# Designing a minibinder for an archaeal pyridoxamine 5'-phosphate oxidase domain protein

The target is an archaeal protein containing a pyridoxamine 5'-phosphate oxidase N-terminal domain, and its sequence, which may cover just one domain, is: MRIPEEIRNILYGNYFGYVCTSDKNDQPHLTPVFFIYDENSQKLFFITNDRSKKVKNLAENPNISITIDIRDPVNPFNNEGVMAQGTATITDKAPIYFLSEETLQLYYDIYQEFKSKYQKVIENKPLGENDVIIQINVEKIVYWKGPHFKSVLFKKDE

The starting design is a helical minibinder of 93 residues: GDEELEALLEEMEAELRESAKGSSDEELFRLLRRFIRRLNAMDEAIAREIARHEKSGDPDSGEIIRELRRERERIARVKERLIRLFFQLLAAR

Predicted structure:
């Protein structure tokens, strides 16, 4: 499914966003992540520590959103952004020696995407044993530019 | 045994380090996958031998099964070390 060009430009042109998760008691948790977007799968990915509050929350409640915004410090009517929401999948992090070839391939592919986008950061911060990949299955995107909004709904893969 | 698996690990690690000097990331990943596939085949063979001993009822089966399980653990540690080395080599390039 093709997304609107303005949304695509934000998802590909920006690498930093704010992820919101919540526990079973609806306590929100909002923290920054580096993310990538894969157009072929229409998913967002980020890497995080497996003991983080984000992962604990997602194990209890898979609902997730991420906001990517572009602020104009001179003219706020040029402020632009997206919020993507849906459900998260935590990549199975069995002990590394149980990784299937399929899972190892996924780790390599996602690492290469992060390396391509974040070369200098990744040079000093290899994928660690305690890192997991979070996949966001996008169900809805809200786009804004200044006071104007539009929404895109995605079909669920059942 | 232990000495044979450790020698194999040393050989695989040396090959990964040497390949990292001149190969693309994709070539290095293909090398890792070949090593992991070989180790998985060794592990699957051991799993089949454990199953055979569990069915046999031989008095020595318990000790044999324990030793075979230890070998599976050693193979698992070898796989872990190789995957860690691979990502370290990618990060350093």
């Amino acid at each position: 499914m093709r997304i609107p060009e303005e949304i695509r430009n934000i998802l590909y042109g920006n690498y930093f966003g704010y992820v919101c998760t919540s526990d079973k008691n609806d306590q929100p948790h909002l923290t920054p992540v580096f993310f990538i977007y894969d157009e072929n799968s229409q998913k967002l990915f980020f890497i995080t520590n497996d003991r983080s509050k984000k992962v604990k929350n997602l194990a209890e409640n898979p609902n997730i959103s991420i906001t990517i915004d572009i602020r104009d410090p001179v003219n706020p009517f040029n402020n632009e952004g997206v919020m993507a929401q849906g459900t998260a999948t935590i990549t199975d992090k069995a002990p590394i020696y149980f990784l299937s070839e399929e899972t190892l391939q996924l780790y390599y592919d996602i690492y290469q995407e992060f390396k391509s986008k974040y070369q200098k950061v990744i040079e000093n911060k290899p994928l660690g044993e305690n890192d997991v990949i979070i996949q966001i299955n996008v169900e809805k995107i809200v786009y804004w530019k200044g006071p104007h909004f539009k929404s895109v709904l995605f079909k669920k893969d059942e | 045994g232990d000495e044979e698996l450790e020698a194999l690990l040393e050989e695989m690690e040396a090959e990964l380090r040497e390949s990292a000097k001149g190969s693309s990331d994709e070539e290095l990943f293909r090398l890792l996958r070949r090593f992991i596939r070989r180790l998985n085949a060794m592990d699957e063979a051991i799993a089949r031998e454990i199953a055979r001993h569990e069915k046999s009822g031989d008095p020595d089966s318990g000790e044999i099964i324990r030793e075979l399980r230890r070998e599976r653990e050693r193979i698992a540690r070898v796989k872990e070390r190789l995957i860690r080395l691979f990502f370290q080599l990618l990060a350093a390039r």

The site centers on a helical stretch of the target from Glu101 to Lys115, which displays Leu104, Tyr107, Tyr108 and Tyr111. One flanking loop supplies Ile96 and Tyr97, and another supplies Pro126, Leu127 and Glu129. The binder meets this surface with its second and third helices.

All structures and binding effects here are computed estimates that only experiments could confirm. Each variant is built from and compared with the reference, meaning the best design so far, which at the outset is the starting design.

1. The substitution A91V enlarges a residue on the binder's third helix that rests against the target's Pro126. It makes the predicted binding worse, and the reference stays. The variant has no reliable docked position, so its new contacts are unknown. Valine branches close to the backbone and suits a helix less well than alanine, and it may also crowd the proline ring.

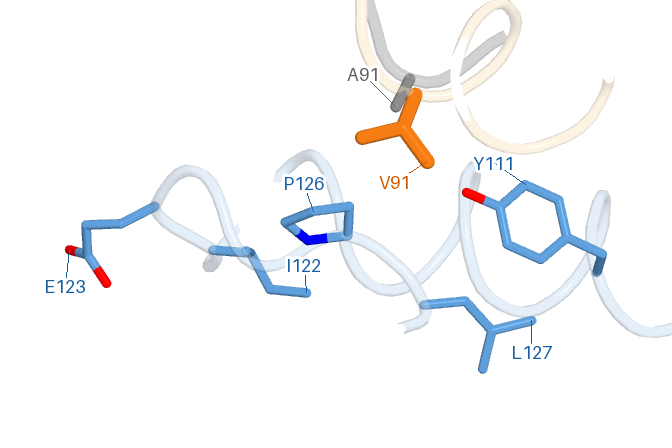
A91V is shown near the target's Tyr111, Pro126 and Leu127, with the old side chain in gray, the new one in orange and target residues in blue. In every panel, a dashed line is a polar contact in that particular model; the text follows the consensus of the predictions, so the two can differ.

2. This variant combines E26L, F29L and A91L. Binder Glu26 hydrogen-bonds to and packs against the target's Tyr108, Phe29 lies across Leu104, Gln105 and Tyr108, and Ala91 meets Pro126. If these substitutions are made, the binder is expected to bind worse, and its placement is uncertain. Leucine offers neither a carboxylate nor a broad aromatic face. A larger residue at 91 again accompanies a loss, although any of the three could be responsible.

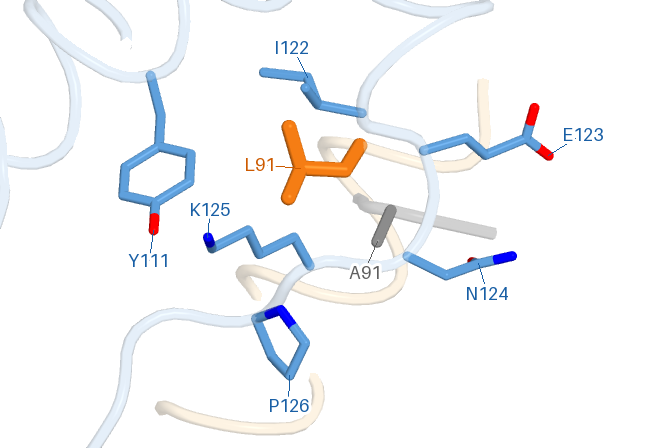
A91L is shown beside the target's Tyr111 and the stretch from Ile122 to Pro126.

3. D43S, R84V and F87H come together. Binder Asp43 has no consistent target contact, Arg84 forms a salt bridge with the target's Glu129, and Phe87 nestles among Tyr107, Tyr108, Tyr111 and Leu127. With these substitutions, the modelled complex seems much more loosely bound, and no dependable arrangement emerges. A smaller, polar histidine plausibly fits that greasy pocket poorly, but the salt bridge is removed at the same time.

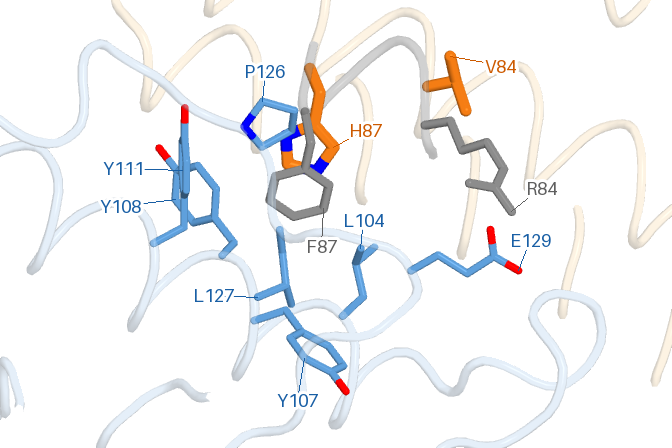
F87H and R84V are shown with the target's Tyr107, Tyr108, Tyr111, Leu127 and Glu129.

4. The substitutions here are R33P, K79L and I83H. On the binder's second helix, Arg33 pairs with the target's Glu101 and hydrogen-bonds to Gln105. On the third, Lys79 leans on Tyr97 and hydrogen-bonds to its backbone, while Ile83 touches Ile96 and Leu104. For this variant, predicted binding is far lower, with no trustworthy docking. Proline is a natural suspect because it interrupts a helix's backbone hydrogen bonds, though its effect is not isolated.

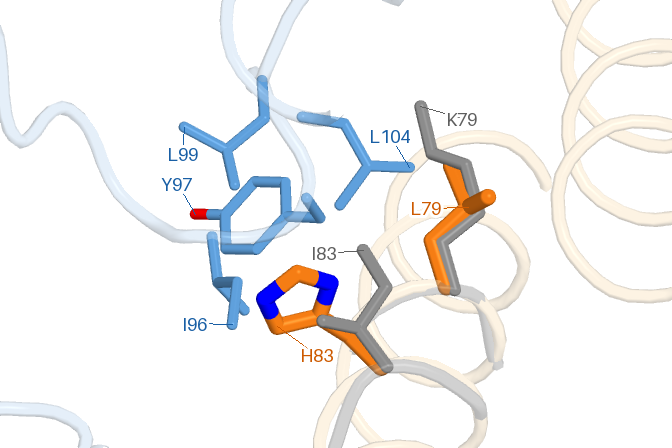
I83H and K79L are laid onto the reference's pose, near the target's Ile96, Tyr97, Leu99 and Leu104.

5. This variant carries K79E, E80D and F86A. Binder Lys79 engages the target's Tyr97, Glu80 touches Ile96 and sits near the like-charged Glu129, and Phe86 rests on Tyr108. When these substitutions enter the reference, predicted binding declines and the binder's position becomes unclear. Alanine cannot cover a tyrosine ring as phenylalanine does, and the added negative charge may be unwelcome on this side of the site.

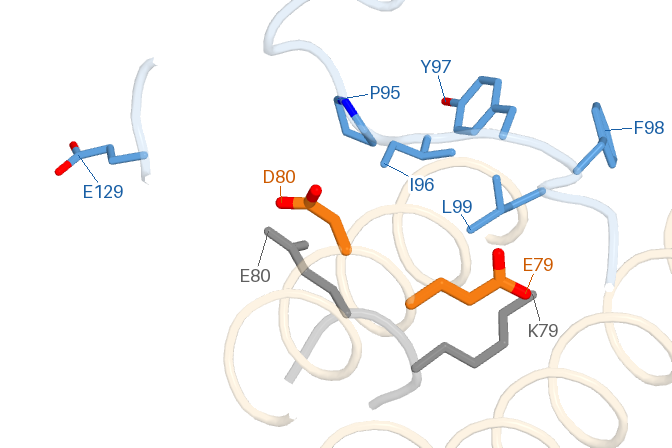
K79E and E80D are shown with the target's Pro95 to Leu99 loop and Glu129.

6. F86Y adds a hydroxyl to the binder ring that packs against the target's Tyr108. This lone substitution makes the predicted binding far worse. No reliable structure of the complex explains why, but the hydroxyl may lack room or a hydrogen-bonding partner. Keeping an aromatic ring here is apparently not enough.

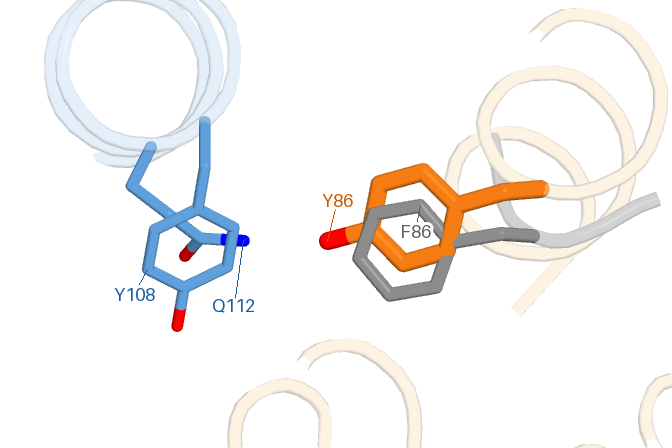
F86Y is shown beside the target's Tyr108 and Gln112.

7. E26L, I36A and L90Q are combined. Binder Glu26 hydrogen-bonds to the target's Tyr108, and Ile36 only grazes Leu104. Leu90 lies against Tyr108 and Tyr111, and a backbone hydrogen bond links it to Lys115. If these substitutions are made, the binder is expected to bind much worse, without a well-defined placement. Polar glutamine may be a poor partner for the tyrosine rings, and losing the carboxylate at 26 could add to the cost.

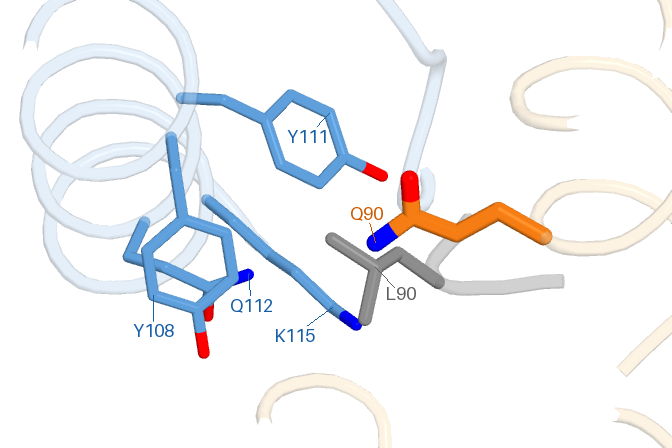
L90Q is shown with the target's Tyr108, Tyr111, Gln112 and Lys115.

8. This variant brings D25E, R84Q, L90I and A91V. Binder Asp25 hydrogen-bonds to the target's Gln112 and pairs with Lys115, Arg84 pairs with Glu129, Leu90 covers Tyr108 and Tyr111, and Ala91 meets Pro126. With all four, the modelled complex seems far more loosely bound, and its geometry is unreliable. A91V is already unfavorable alone. The larger loss suggests that the others contribute, perhaps because isoleucine puts a second branched side chain right beside the valine.

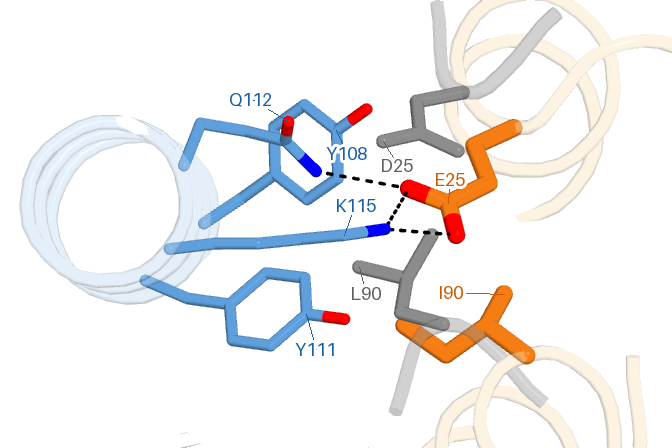
D25E and L90I are shown with the target's Tyr108, Tyr111, Gln112 and Lys115.

9. R33K swaps one positive side chain for another, where the binder's arginine forms a salt bridge with the target's Glu101 and a hydrogen bond with Gln105. For R33K, predicted binding is higher, and this variant becomes the reference. Lys33 keeps the bond to Gln105 and packs against Glu101 without the salt bridge. Elsewhere, binder Lys79 loses its hydrogen bond to the Tyr97 backbone. These contacts do not readily explain the gain.

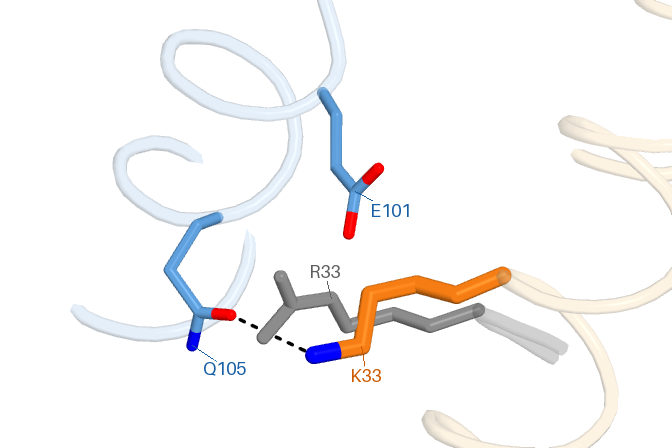
R33K is shown with the target's Glu101 and Gln105.

10. K33H, A76D and E80I are tried together. Binder Lys33 contacts the target's Glu101 and Gln105, Ala76 rests on Tyr97, and Glu80 lies near Glu129. When they are introduced into the reference, predicted binding declines sharply and the binder shifts on the target. His33 packs against and hydrogen-bonds to Glu101 but no longer bonds to Gln105. Asp76 merely brushes Leu99, and Ile80 brushes Pro95 and Leu99. Placing a charge where alanine met an aromatic ring may drive the shift, and removing the like-charge pairing does not rescue the combination.

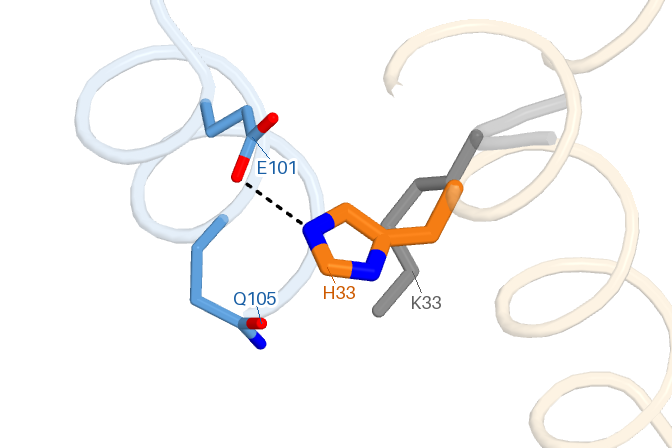
K33H is shown with the target's Glu101 and Gln105.

11. The substitutions are E26V, F29M and I83S. Binder Glu26 has a backbone hydrogen bond with the target's Tyr108, Phe29 spans Leu104, Gln105 and Tyr108, and Ile83 touches Leu104. Together they make the predicted binding far worse, leaving no credible docked structure. Flexible methionine and small serine probably leave Leu104 less well covered, while valine may weaken the second helix.

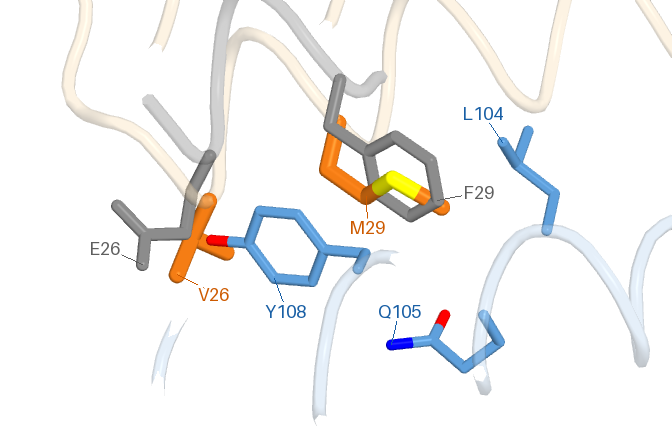
F29M and E26V are shown with the target's Leu104, Gln105 and Tyr108.

12. This variant combines D43S, I83R and R84V. Binder Asp43 has no lasting target contact, Ile83 touches the target's Leu104, and Arg84 pairs with Glu129. If these substitutions are made, the binder is expected to bind better, and all three join the reference. Ser43 hydrogen-bonds to the Tyr97 backbone, Arg83 packs against Leu104, and Val84 packs against Glu129. Binder Ile36 now packs on Leu99 and Leu104, and Arg37 on Glu101, while Lys33 stops packing there. A small, neutral hydroxyl may let the second helix approach the loop, although no substitution can take sole credit. D43S and R84V also appear in variant 3, which points to F87H as the likely problem there, with the caveat that positions 33 and 83 differ too.

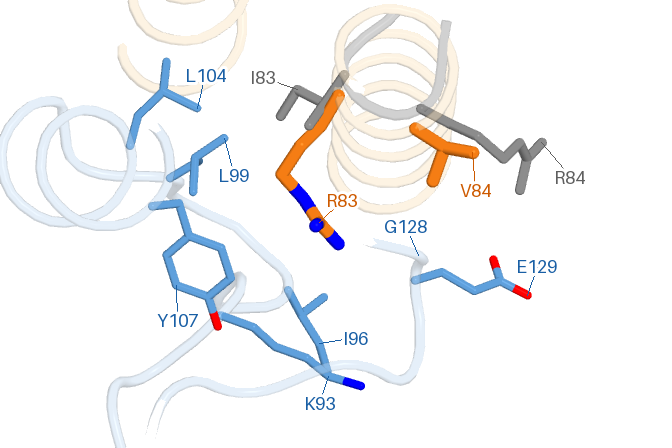
I83R and R84V are shown with target residues including Lys93, Ile96, Leu104 and Glu129.

13. E3A, S24T, E73A and K79I come together. Binder Glu3, on the first helix, and Ser24, in a loop, make no regular target contact. Glu73 grazes the target's Ile96 and Tyr97, and Lys79 now lies against Leu99. With these substitutions, the modelled complex seems more tightly bound, and the variant becomes the reference. Ala3 and Thr24 remain off the interface, Ala73 skims Tyr97, and Ile79 keeps the Leu99 contact. Binder Ala76 stops packing on Ile96, as does Arg83 on Leu104. Isoleucine may suit a leucine neighbor better than charged lysine does, but the contacts leave the source of the gain unclear.

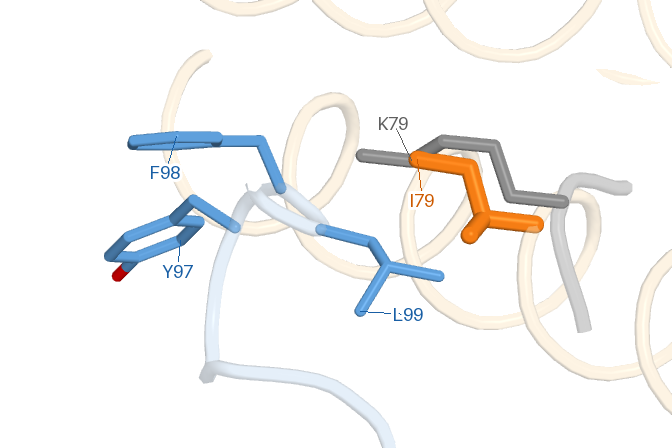
K79I is shown with the target's Tyr97, Phe98 and Leu99.

14. This variant carries R37K, I79M, F87L and L90N. Binder Arg37 forms a salt bridge with the target's Glu101, and Ile79 touches Leu99. Phe87 sits among Tyr107, Tyr108, Tyr111 and Leu127, with Leu90 alongside on Tyr108 and Tyr111. For this set, predicted binding is much lower, and the docking is uncertain. A smaller side chain at 87 and a polar one at 90 probably strip packing from the tyrosines, though the other substitutions may matter too.

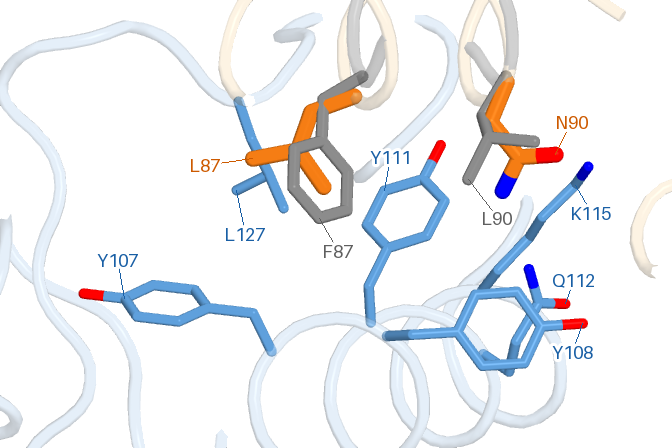
F87L and L90N are shown with the target's Tyr107, Tyr108, Tyr111, Lys115 and Leu127.

15. R37K is joined by F86V and F87I. Binder Arg37 pairs with the target's Glu101, Phe86 rests on Tyr108, and Phe87 occupies the neighboring tyrosine pocket. When these substitutions enter the reference, predicted binding falls steeply, with no convincing placement. Valine and isoleucine are hydrophobic but probably cannot replace the reach and flat faces of the rings. R37K is never tested alone, so its share is unknown.

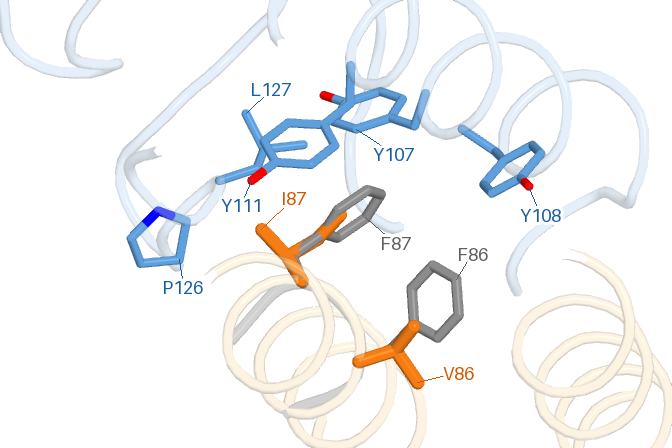
F87I and F86V are laid onto the reference's pose, near the target's Tyr107, Tyr108, Tyr111 and Leu127.

The best design overall is variant 13, which carries E3A, S24T, R33K, D43S, E73A, K79I, I83R and R84V. It is predicted to bind far better than the starting design, and its interface is modelled with confidence.

Its sequence is: GDAELEALLEEMEAELRESAKGSTDEELFRLLKRFIRRLNAMSEAIAREIARHEKSGDPDSGEIIRELRRERARIARVIERLRVLFFQLLAAR

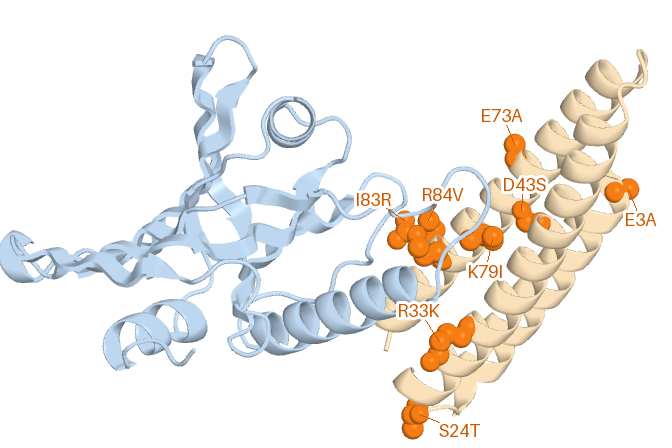
The whole final complex is shown with the target in pale blue, the binder in pale orange and the side chains that differ from the start as orange spheres.

The predictions favor a binder that covers the target's tyrosine cluster and Leu104 with well-fitted hydrophobic side chains. That means phenylalanine at binder positions 29, 86 and 87 and leucine at 90, supported by Leu32 and Ile36, with a small alanine at 91 against Pro126. Every variant altering 29, 86, 87, 90 or 91 fares worse, although only F86Y and A91V are tested alone.

Around this core, the favored design keeps polar partners: binder Asp25 for the target's Gln112, Glu26 for Tyr108 and Arg37 for Glu101. Lysine is preferred to arginine at 33, despite having no steady contact in the final model. Along the target's Tyr97 to Leu99 loop, binder Asn40 and Ser43 hydrogen-bond to the backbone, while Arg72, Ala76 and Ile79 provide packing. Arg83 ends up against the target's Lys93 and Val84 against Glu129, so the original salt bridge there appears dispensable.

The predictions argue against extra bulk at 91, a hydroxyl at 86, and smaller or polar replacements in the aromatic core. On the weaker evidence of combined substitutions, they also discourage proline within the second helix and new acidic residues facing the Tyr97 loop.